Designing a minibinder against a Pontibacterium CENP-V/GFA domain-containing protein

The binder covered a mixed surface of strands, loops and a stretch of helix on its target, a CENP-V/GFA domain-containing protein from Pontibacterium. Hydrophobic side chains ran through this patch, with charged and polar ones alongside.

Target sequence: MSQHSGRRYCGQCHCGNIKYQFETERVLDARNSRECQCEFCLMHRNLYQSDPDGKLVIDVGDAQQLNAYQFGHKTANFLICRNCGVMPVVTSEIDGQLYAVINVNCLQPRLVLAEGESVVPMVFSDEKVGPRLARRKKNWIADVTLTQNIGL

Starting design, a helical minibinder of 84 residues: KKEVRLEIYKFLQRLRNDDKDFLIDAWDKGFEEYKNSSGEFADEISKLDARDKNIAYMFLYIIKNSKDEETREKAKELLKLLLQ

A model of the two together, with the target as the first chain:
């Protein structure tokens, strides 16, 4: 029996080693993408979307090519492909549960941003760890499955 | 200016934390309501880039529609700074 009652959005890094399937009842609109203004996210031009009621499945074909990069408070893993350098997903484990946001630049097909439209700029630099984790629990995808092929 | 934009972005994050659905609604409805407006600030807004225009439209919506007086007053303050 199918459990999805909405839409399915699929994305991947450039080489395909890190793939995701995001199920949500929402129609993803490019204008609702969040652009974090920290230096790391600006270097990557990352655009994030999530739905706390959605479901995300992440599949890593070769776990040895996965770089789970951390910085700052080290409360999140930026899942970067070591082969192609693209970062499709950010995860955060909070109280034993995995949360995530997708990089919508990795969607196939991409969302369309029309002339005169903008994404949403966001700043989190003054945020303490507690409020930061609370924000993720409220806004990030909360039903996340990560599968890796470790060759064992 | 970078300083004004930083304060605006922090304000937006606080609003999102307080009432995400209202912020999303303000972003979408502000754009649709004001993108072709010839209202009070239209000339100043027309000079902004796309990002700042979208922020200005959202502020106009917040000023008109937020139930929280402090939020409306802060949006007015930040809009004026953005238009300088």
């Amino acid at each position: 029996m199918s459990q999805h009652s909405g839409r399915r959005y699929c994305g991947q890094c450039h080489c395909g080693n890190i793939k995701y399937q995001f199920e949500t009842e929402r129609v993803l609109d490019a204008r609702n993408s969040r652009e974090c203004q920290c230096e790391f996210c600006l270097m990557h031009r990352n655009l994030y979307q999530s739905d706390p009621d959605g479901k995300l499945v992440i599949d890593v074909g070769d776990a040895q090519q996965l770089n789970a990069y951390q910085f700052g408070h080290k409360t999140a893993n930026f899942l970067i492909c070591r082969n192609c350098g693209v970062m499709p997903v950010v995860t955060s484990e909070i109280d034993g549960q995995l949360y995530a946001v997708i990089n919508v630049n990795c969607l196939q097909p991409r969302l369309v941003l029309a002339e005169g439209e903008s994404v949403v700029p966001m700043v989190f630099s003054d945020e303490k760890v507690g409020p930061r984790l609370a924000r993720r629990k409220k806004n990030w995808i909360a039903d996340v499955t990560l599968t890796q092929n470790i060759g064992l | 200016k970078k300083e004004v934009r930083l304060e605006i972005y922090k304000f937006l994050q606080r609003l999102r934390n307080d009432d995400k659905d209202f912020l999303i609604d303000a972003w979408d409805k502000g754009f649709e309501e004001y993108k072709n407006s010839s209202g009070e600030f239209a000339d100043e807004i027309s000079k902004l880039d796309a990002r700042d225009k979208n922020i200005a439209y959202m502020f106009l919506y917040i000023i008109k529609n937020s139930k929280d007086e402090e939020t409306r007053e802060k949006a007015k303050e930040l809009l004026k700074l953005l238009l300088q």

Binder helix 1 lay against the target's Pro121 to Phe124, helix 2 against Arg31 and Glu117 to Val120, and helix 4 near Gly116 and Glu35. Each round made a change to the best design so far, called the template, and was judged against it. All structures and shifts in binding were predicted by computation, and none was confirmed by measurement.

Round 1. When I24F was put into the binder, predicted affinity fell. Ile24, on helix 2, had made no lasting contact with the target. With the larger, aromatic Phe there, the complex could not be modelled with confidence, so no contact could be blamed. The starting design remained the template.

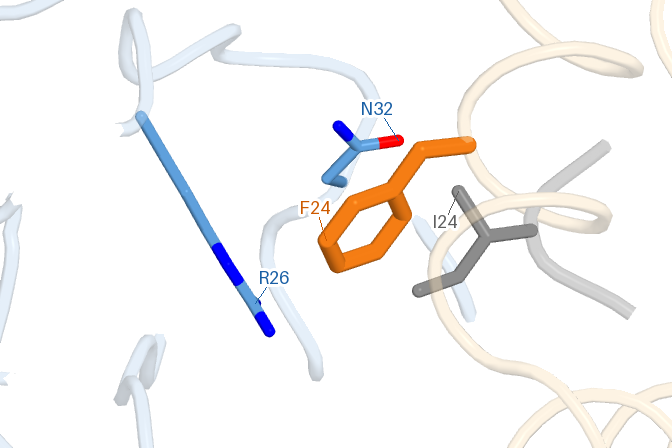
I24F near the target's Arg26 and Asn32, with the old side chain gray, the new one orange and target residues blue. Throughout, dashed lines are the polar contacts of just the one model drawn; the text counts only contacts that most of the models share.

Round 2. For this binder, K10Y was predicted to hinder binding. Lys10, on helix 1, had formed a salt bridge with the target's Asp126, which a neutral Tyr cannot do. The variant had no reliable placement on the target, however, so the cause stayed uncertain. Lys was kept.

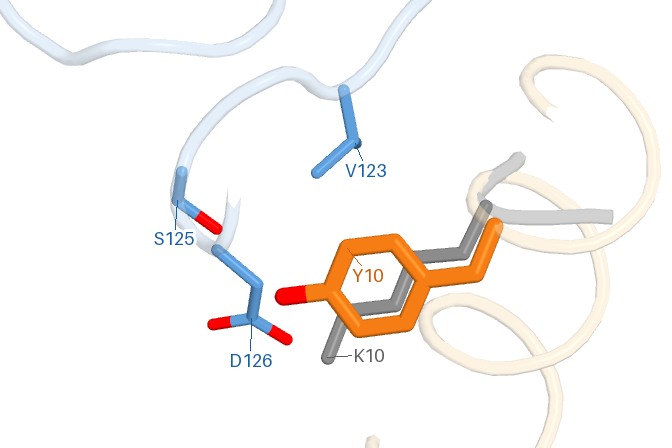
K10Y, laid onto the earlier design's pose, near the target's Val123, Ser125 and Asp126.

Round 3. The change was R16Y, and the modelled hold on the target became much tighter. Arg16, on helix 1, had rested against the target's Met122 and Arg34, bringing two positive charges together. Tyr16 kept both contacts, hydrogen-bonded to Arg34 and reached Asn139. Nearby, the binder's Tyr9 and Gln13 gained contact with Met122, and Leu12 with Pro121. Trading repulsion for a hydrogen bond probably let the helix settle more closely. This variant became the template.

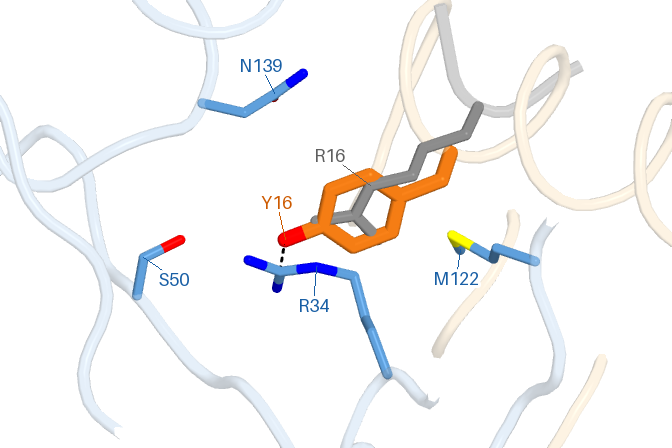
R16Y among the target's Arg34, Ser50, Met122 and Asn139.

Round 4. Against the template, Y9E lost heavily on predicted affinity. Tyr9, on helix 1, had covered the target's Gln37, Pro121, Met122 and Val123. No trustworthy pose emerged with Glu, though a smaller, charged side chain would plausibly make a poor cover for this largely nonpolar patch. Tyr stayed.

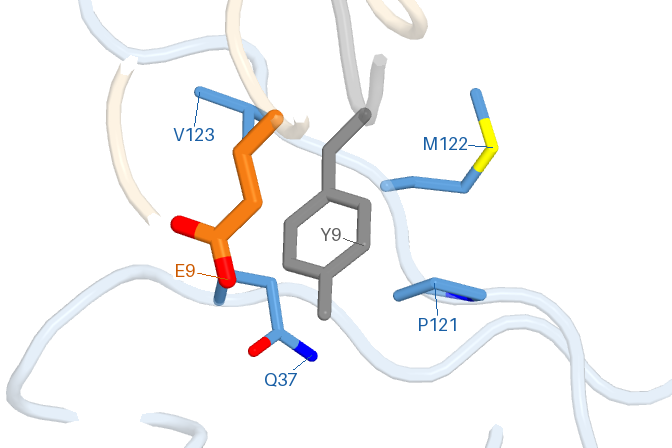
Y9E by the target's Gln37, Pro121, Met122 and Val123.

Round 5. With D21S in the binder, computed affinity dropped. In the template, Asp21 on helix 2 formed a salt bridge with the target's Arg26, whereas the short, neutral Ser found no stable partner. Contacts from the binder's Gln13 to Met122, Asn17 to Asn139 and Ile24 to Asn32 also disappeared. The charge pair may have steadied this whole edge, and Asp was retained.

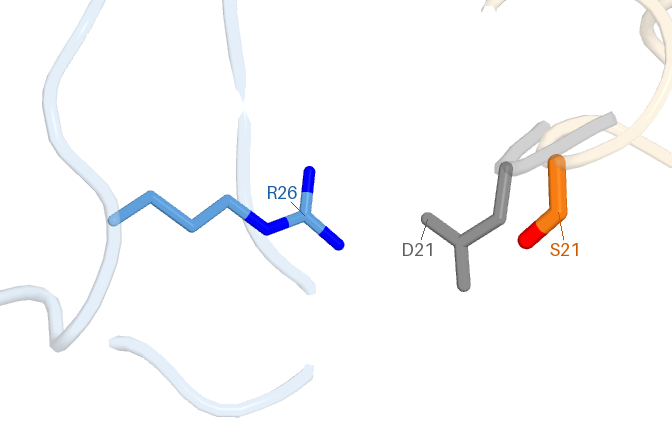
D21S opposite the target's Arg26.

Round 6. Tried again, now alongside Tyr16, I24F was predicted to help binding. Ile24 had touched only the target's Asn32, while the Phe ring extended to Arg34 and Val120 too. Since the template differed from that of round 1 only by R16Y, Tyr16 may have prepared the site around their shared partner, Arg34, although the earlier uncertain pose limits the comparison. The R16Y+I24F design became the template.

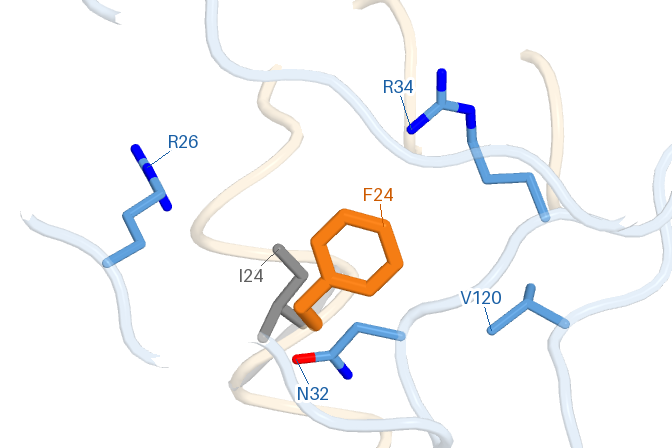
I24F among the target's Arg26, Asn32, Arg34 and Val120.

Round 7. The change was K20W, and the predicted hold was neither tighter nor looser. Lys20, on helix 2, had touched the target's Pro52 and sat near the like charge of Arg26. Trp removed that repulsion and spread over Arg26, Ser50, Asp51 and Pro52. On helix 1, Tyr16 gained contacts, but Gln13 left Met122 and Asn17 lost its hydrogen bond to Asn139. Gains and losses seemingly cancelled, and the template stood.

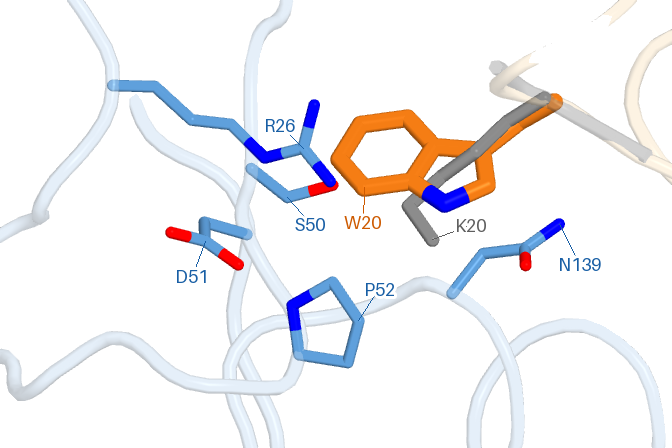
K20W near the target's Arg26, Ser50, Asp51, Pro52 and Asn139.

Round 8. The L23H variant lost to the template on computed affinity. Leu23, on helix 2, had only grazed the target's Val120 and Met122, and the more polar His held no regular contact. The binder's Phe31 gained contact with Arg31, but Leu12 left Val120, Lys20 left Pro52 and the salt bridge from Asp21 to Arg26 broke. Leu, which was kept, may have mattered by supporting its neighbours.

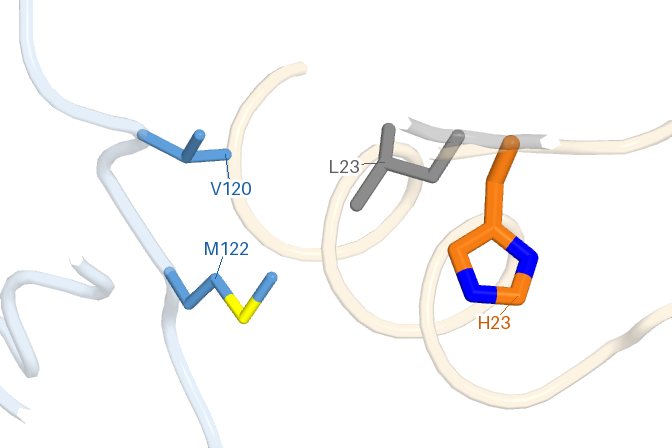
L23H beside the target's Val120 and Met122.

Round 9. When F24M went into the binder, predicted affinity fell sharply. Met touched the same target residues as Phe, namely Asn32, Arg34 and Val120, so local contacts did not explain the loss. Farther off, Tyr9 lost its Met122 contact and a backbone-to-backbone hydrogen bond with Val123. A flexible chain may have seated the binder less well than a rigid ring. Phe remained.

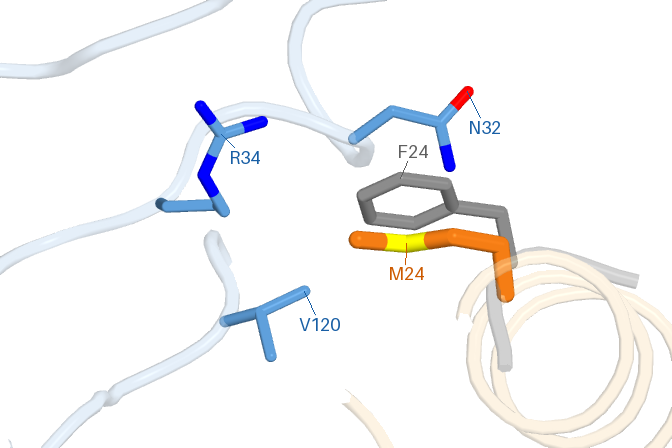
F24M against the target's Asn32, Arg34 and Val120.

Round 10. In the prediction, Y9I hindered binding severely. Ile still touched the target's Gln37, Pro121, Met122 and Val123, but the backbone hydrogen bond to Val123 was gone, as were hydrogen bonds from the binder's Gln13 to Glu127 and Asn17 to Asn139. Hydrophobicity alone seemed insufficient, and the flat ring perhaps set how helix 1 lay. The change was dropped.

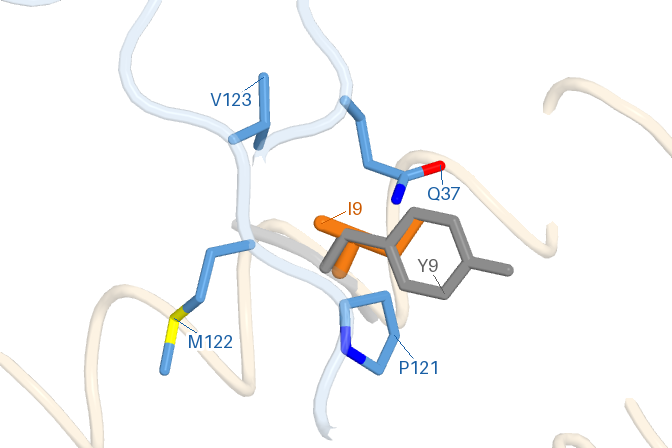
Y9I against the target's Gln37, Pro121, Met122 and Val123.

Round 11. The change was R51K, and the modelled grip stayed about the same. At this helix 4 position, Lys reproduced both the salt bridge from Arg to the target's Glu35 and its packing against Pro121. Either long, positive side chain apparently served, and the template kept Arg.

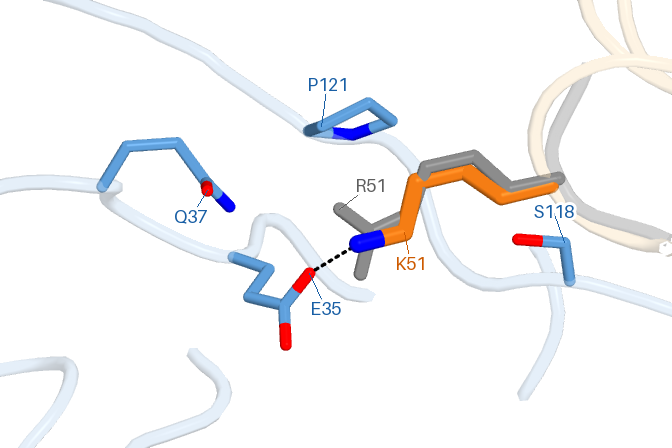
R51K near the target's Glu35, Gln37, Ser118 and Pro121.

Round 12. Against the template, Y9Q lost by a wide margin on predicted affinity. The variant could not be confidently positioned, leaving no contacts to compare with those of Tyr9 along the target's Pro121 to Val123. Gln is neutral, so charge alone seemed unlikely to explain round 4. Glu, Ile and Gln all lacked the ring and hydroxyl of Tyr, which stayed.

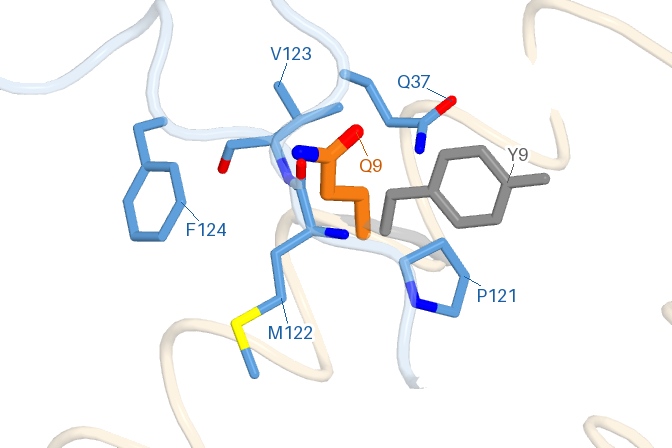
Y9Q, laid onto the earlier design's pose, by the target's Gln37 and Pro121 to Phe124.

Round 13. With F31Y in the binder, computed affinity held. Both rings, on helix 2, rested against the target's Gly116 and Glu117. The added hydroxyl found no hydrogen-bond partner on the target, which may be why it made little difference. Phe was kept.

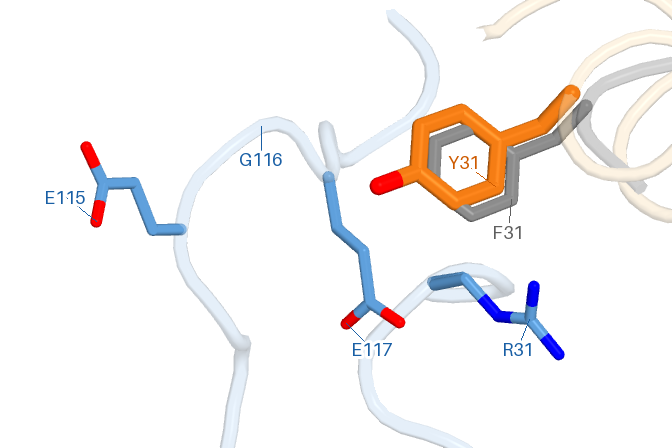
F31Y near the target's Arg31, Glu115, Gly116 and Glu117.

Round 14. For this binder, K10Q was predicted to be binding-neutral. Gln kept the contact that Lys10 had with the target's Val123 but gave up the salt bridge to Asp126. That bridge therefore looked dispensable here, suggesting that the trouble with Tyr in round 2 lay more in its bulk or shape than in the missing charge. The template was unchanged.

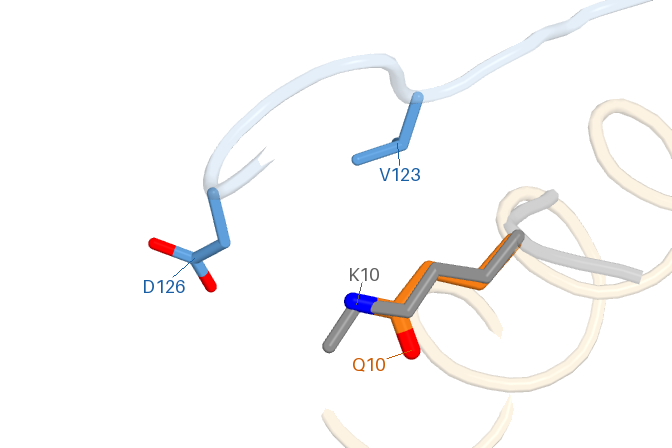
K10Q beside the target's Val123 and Asp126.

Round 15. The change was F24D, and the predicted hold loosened. Asp touched only the target's Asn32, losing Arg34 and Val120, and formed no salt bridge with Arg34. The binder's Lys20 also came close to that arginine's like charge, and Tyr9 lost its backbone bond to Val123. Asp was probably too short to replace the ring, and Phe stayed.

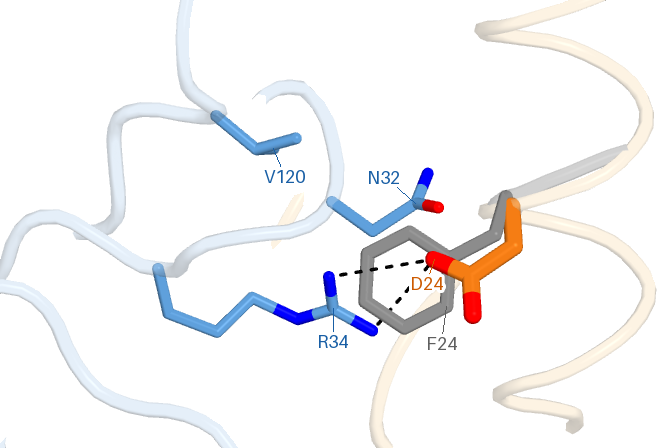
F24D near the target's Asn32, Arg34 and Val120.

Round 16. The I55F variant fell far behind the template in computed affinity. Ile55, on helix 4, had just brushed the target's Pro121, and Phe pressed against it more fully. Tyr16 and Lys20 gained contacts too, but Leu6 left Val123, and Tyr9 lost both Met122 and its backbone bond to Val123. The extra bulk may have levered helix 1 out of place. Ile was retained.

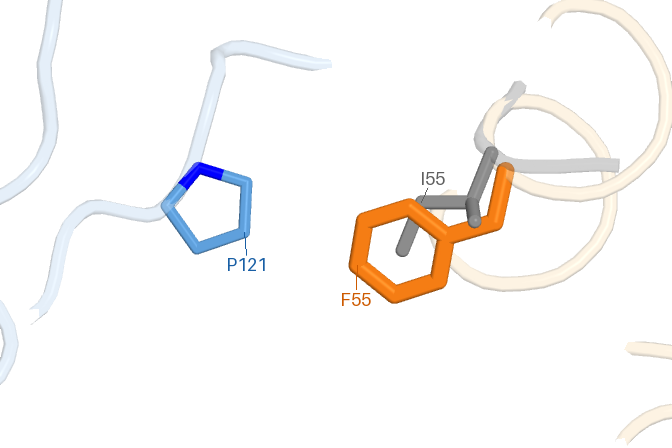
I55F next to the target's Pro121.

Round 17. When N17Y was introduced, predicted affinity dropped steeply. Asn17, on helix 1, had touched the target's Arg135 and hydrogen-bonded to Asn139 and, through the backbone, Lys138. Tyr gave up Asn139 but added packing against Phe124 and a hydrogen bond to Glu127. Meanwhile Leu6 and Tyr9 suffered the same losses as in round 16, suggesting that the new contacts came at the cost of shifting the helix. Asn stayed.

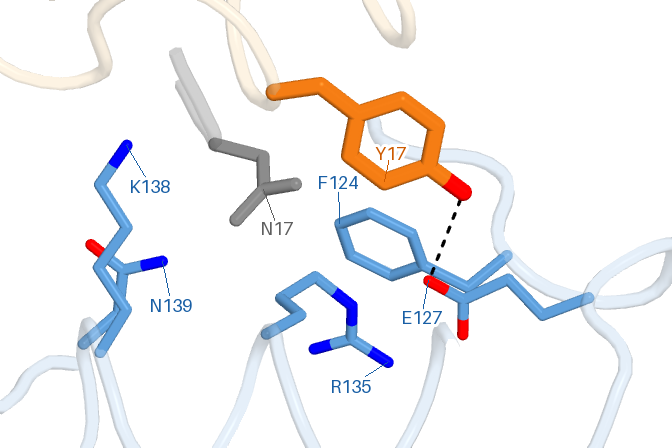
N17Y among the target's Phe124, Glu127, Arg135, Lys138 and Asn139.

Round 18. W27Y was predicted to hinder binding greatly. Trp27, on helix 2, had lain against the target's Arg31, Ser118, Val119 and Val120, hydrogen-bonding to the backbone of Arg31 and Ser118. Tyr still made hydrogen bonds there but no longer packed against Val119, and the binder's Glu32 lost its salt bridge to Arg31. The broader indole probably filled the site better, and it was kept.

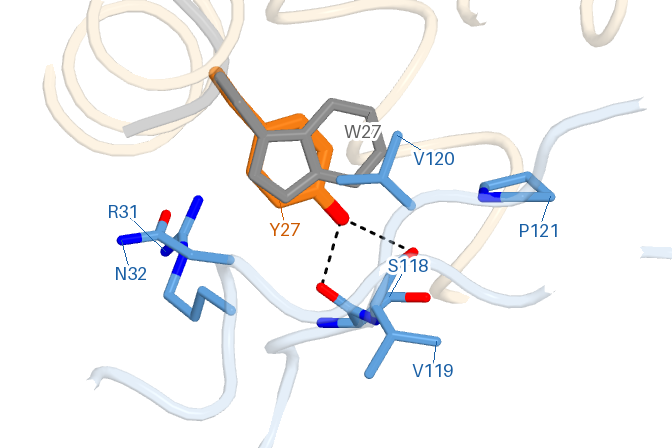
W27Y by the target's Arg31, Asn32 and Ser118 to Pro121.

Round 19. The change was F24L, and the modelled hold became much looser. Leu reached the target's Asn32 but neither Arg34 nor Val120, and the binder's Leu12 also lost Val120. Ring shape thus seemed more important than hydrophobicity, although the contacts did not explain why Leu and Met cost more than Asp. Phe remained.

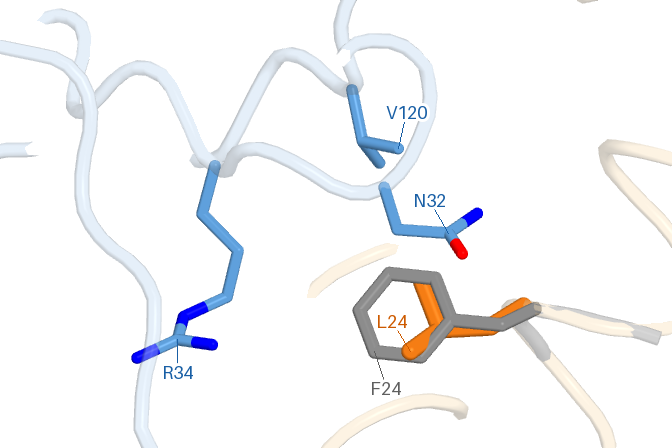
F24L near the target's Asn32, Arg34 and Val120.

The best design overall carried R16Y+I24F. It was predicted to bind far better than the start, with a confidently modelled interface.

Final sequence: KKEVRLEIYKFLQRLYNDDKDFLFDAWDKGFEEYKNSSGEFADEISKLDARDKNIAYMFLYIIKNSKDEETREKAKELLKLLLQ

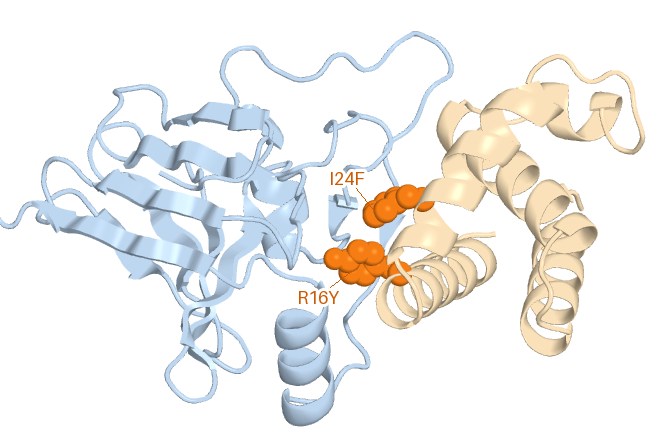
The final complex, with the target pale blue, the binder pale orange and the changed side chains as orange spheres.

The predictions favor a binder whose aromatic side chains cover the target's Ser118 to Val123 and nearby Arg34. That means Tyr9 over Pro121 to Val123, Tyr16 hydrogen-bonded to Arg34, Trp27 against Arg31 and Ser118 to Val120, and, with Tyr16 present, Phe24 spanning Asn32, Arg34 and Val120. Around these, they favor an acidic residue at binder position 21 facing Arg26, a compact Asn17 by Asn139, and aliphatic Leu23 and Ile55. There was more freedom at positions 10 (Lys or Gln), 20 (Lys or Trp), 31 (Phe or Tyr) and 51 (Arg or Lys).

They argue against a positive charge at binder position 16, non-aromatic residues at 9 or 24, a smaller ring at 27, and bulky rings at 10, 17 or 55. Added contacts were a poor bargain in the models when Tyr9 lost its backbone hydrogen bond to the target's Val123.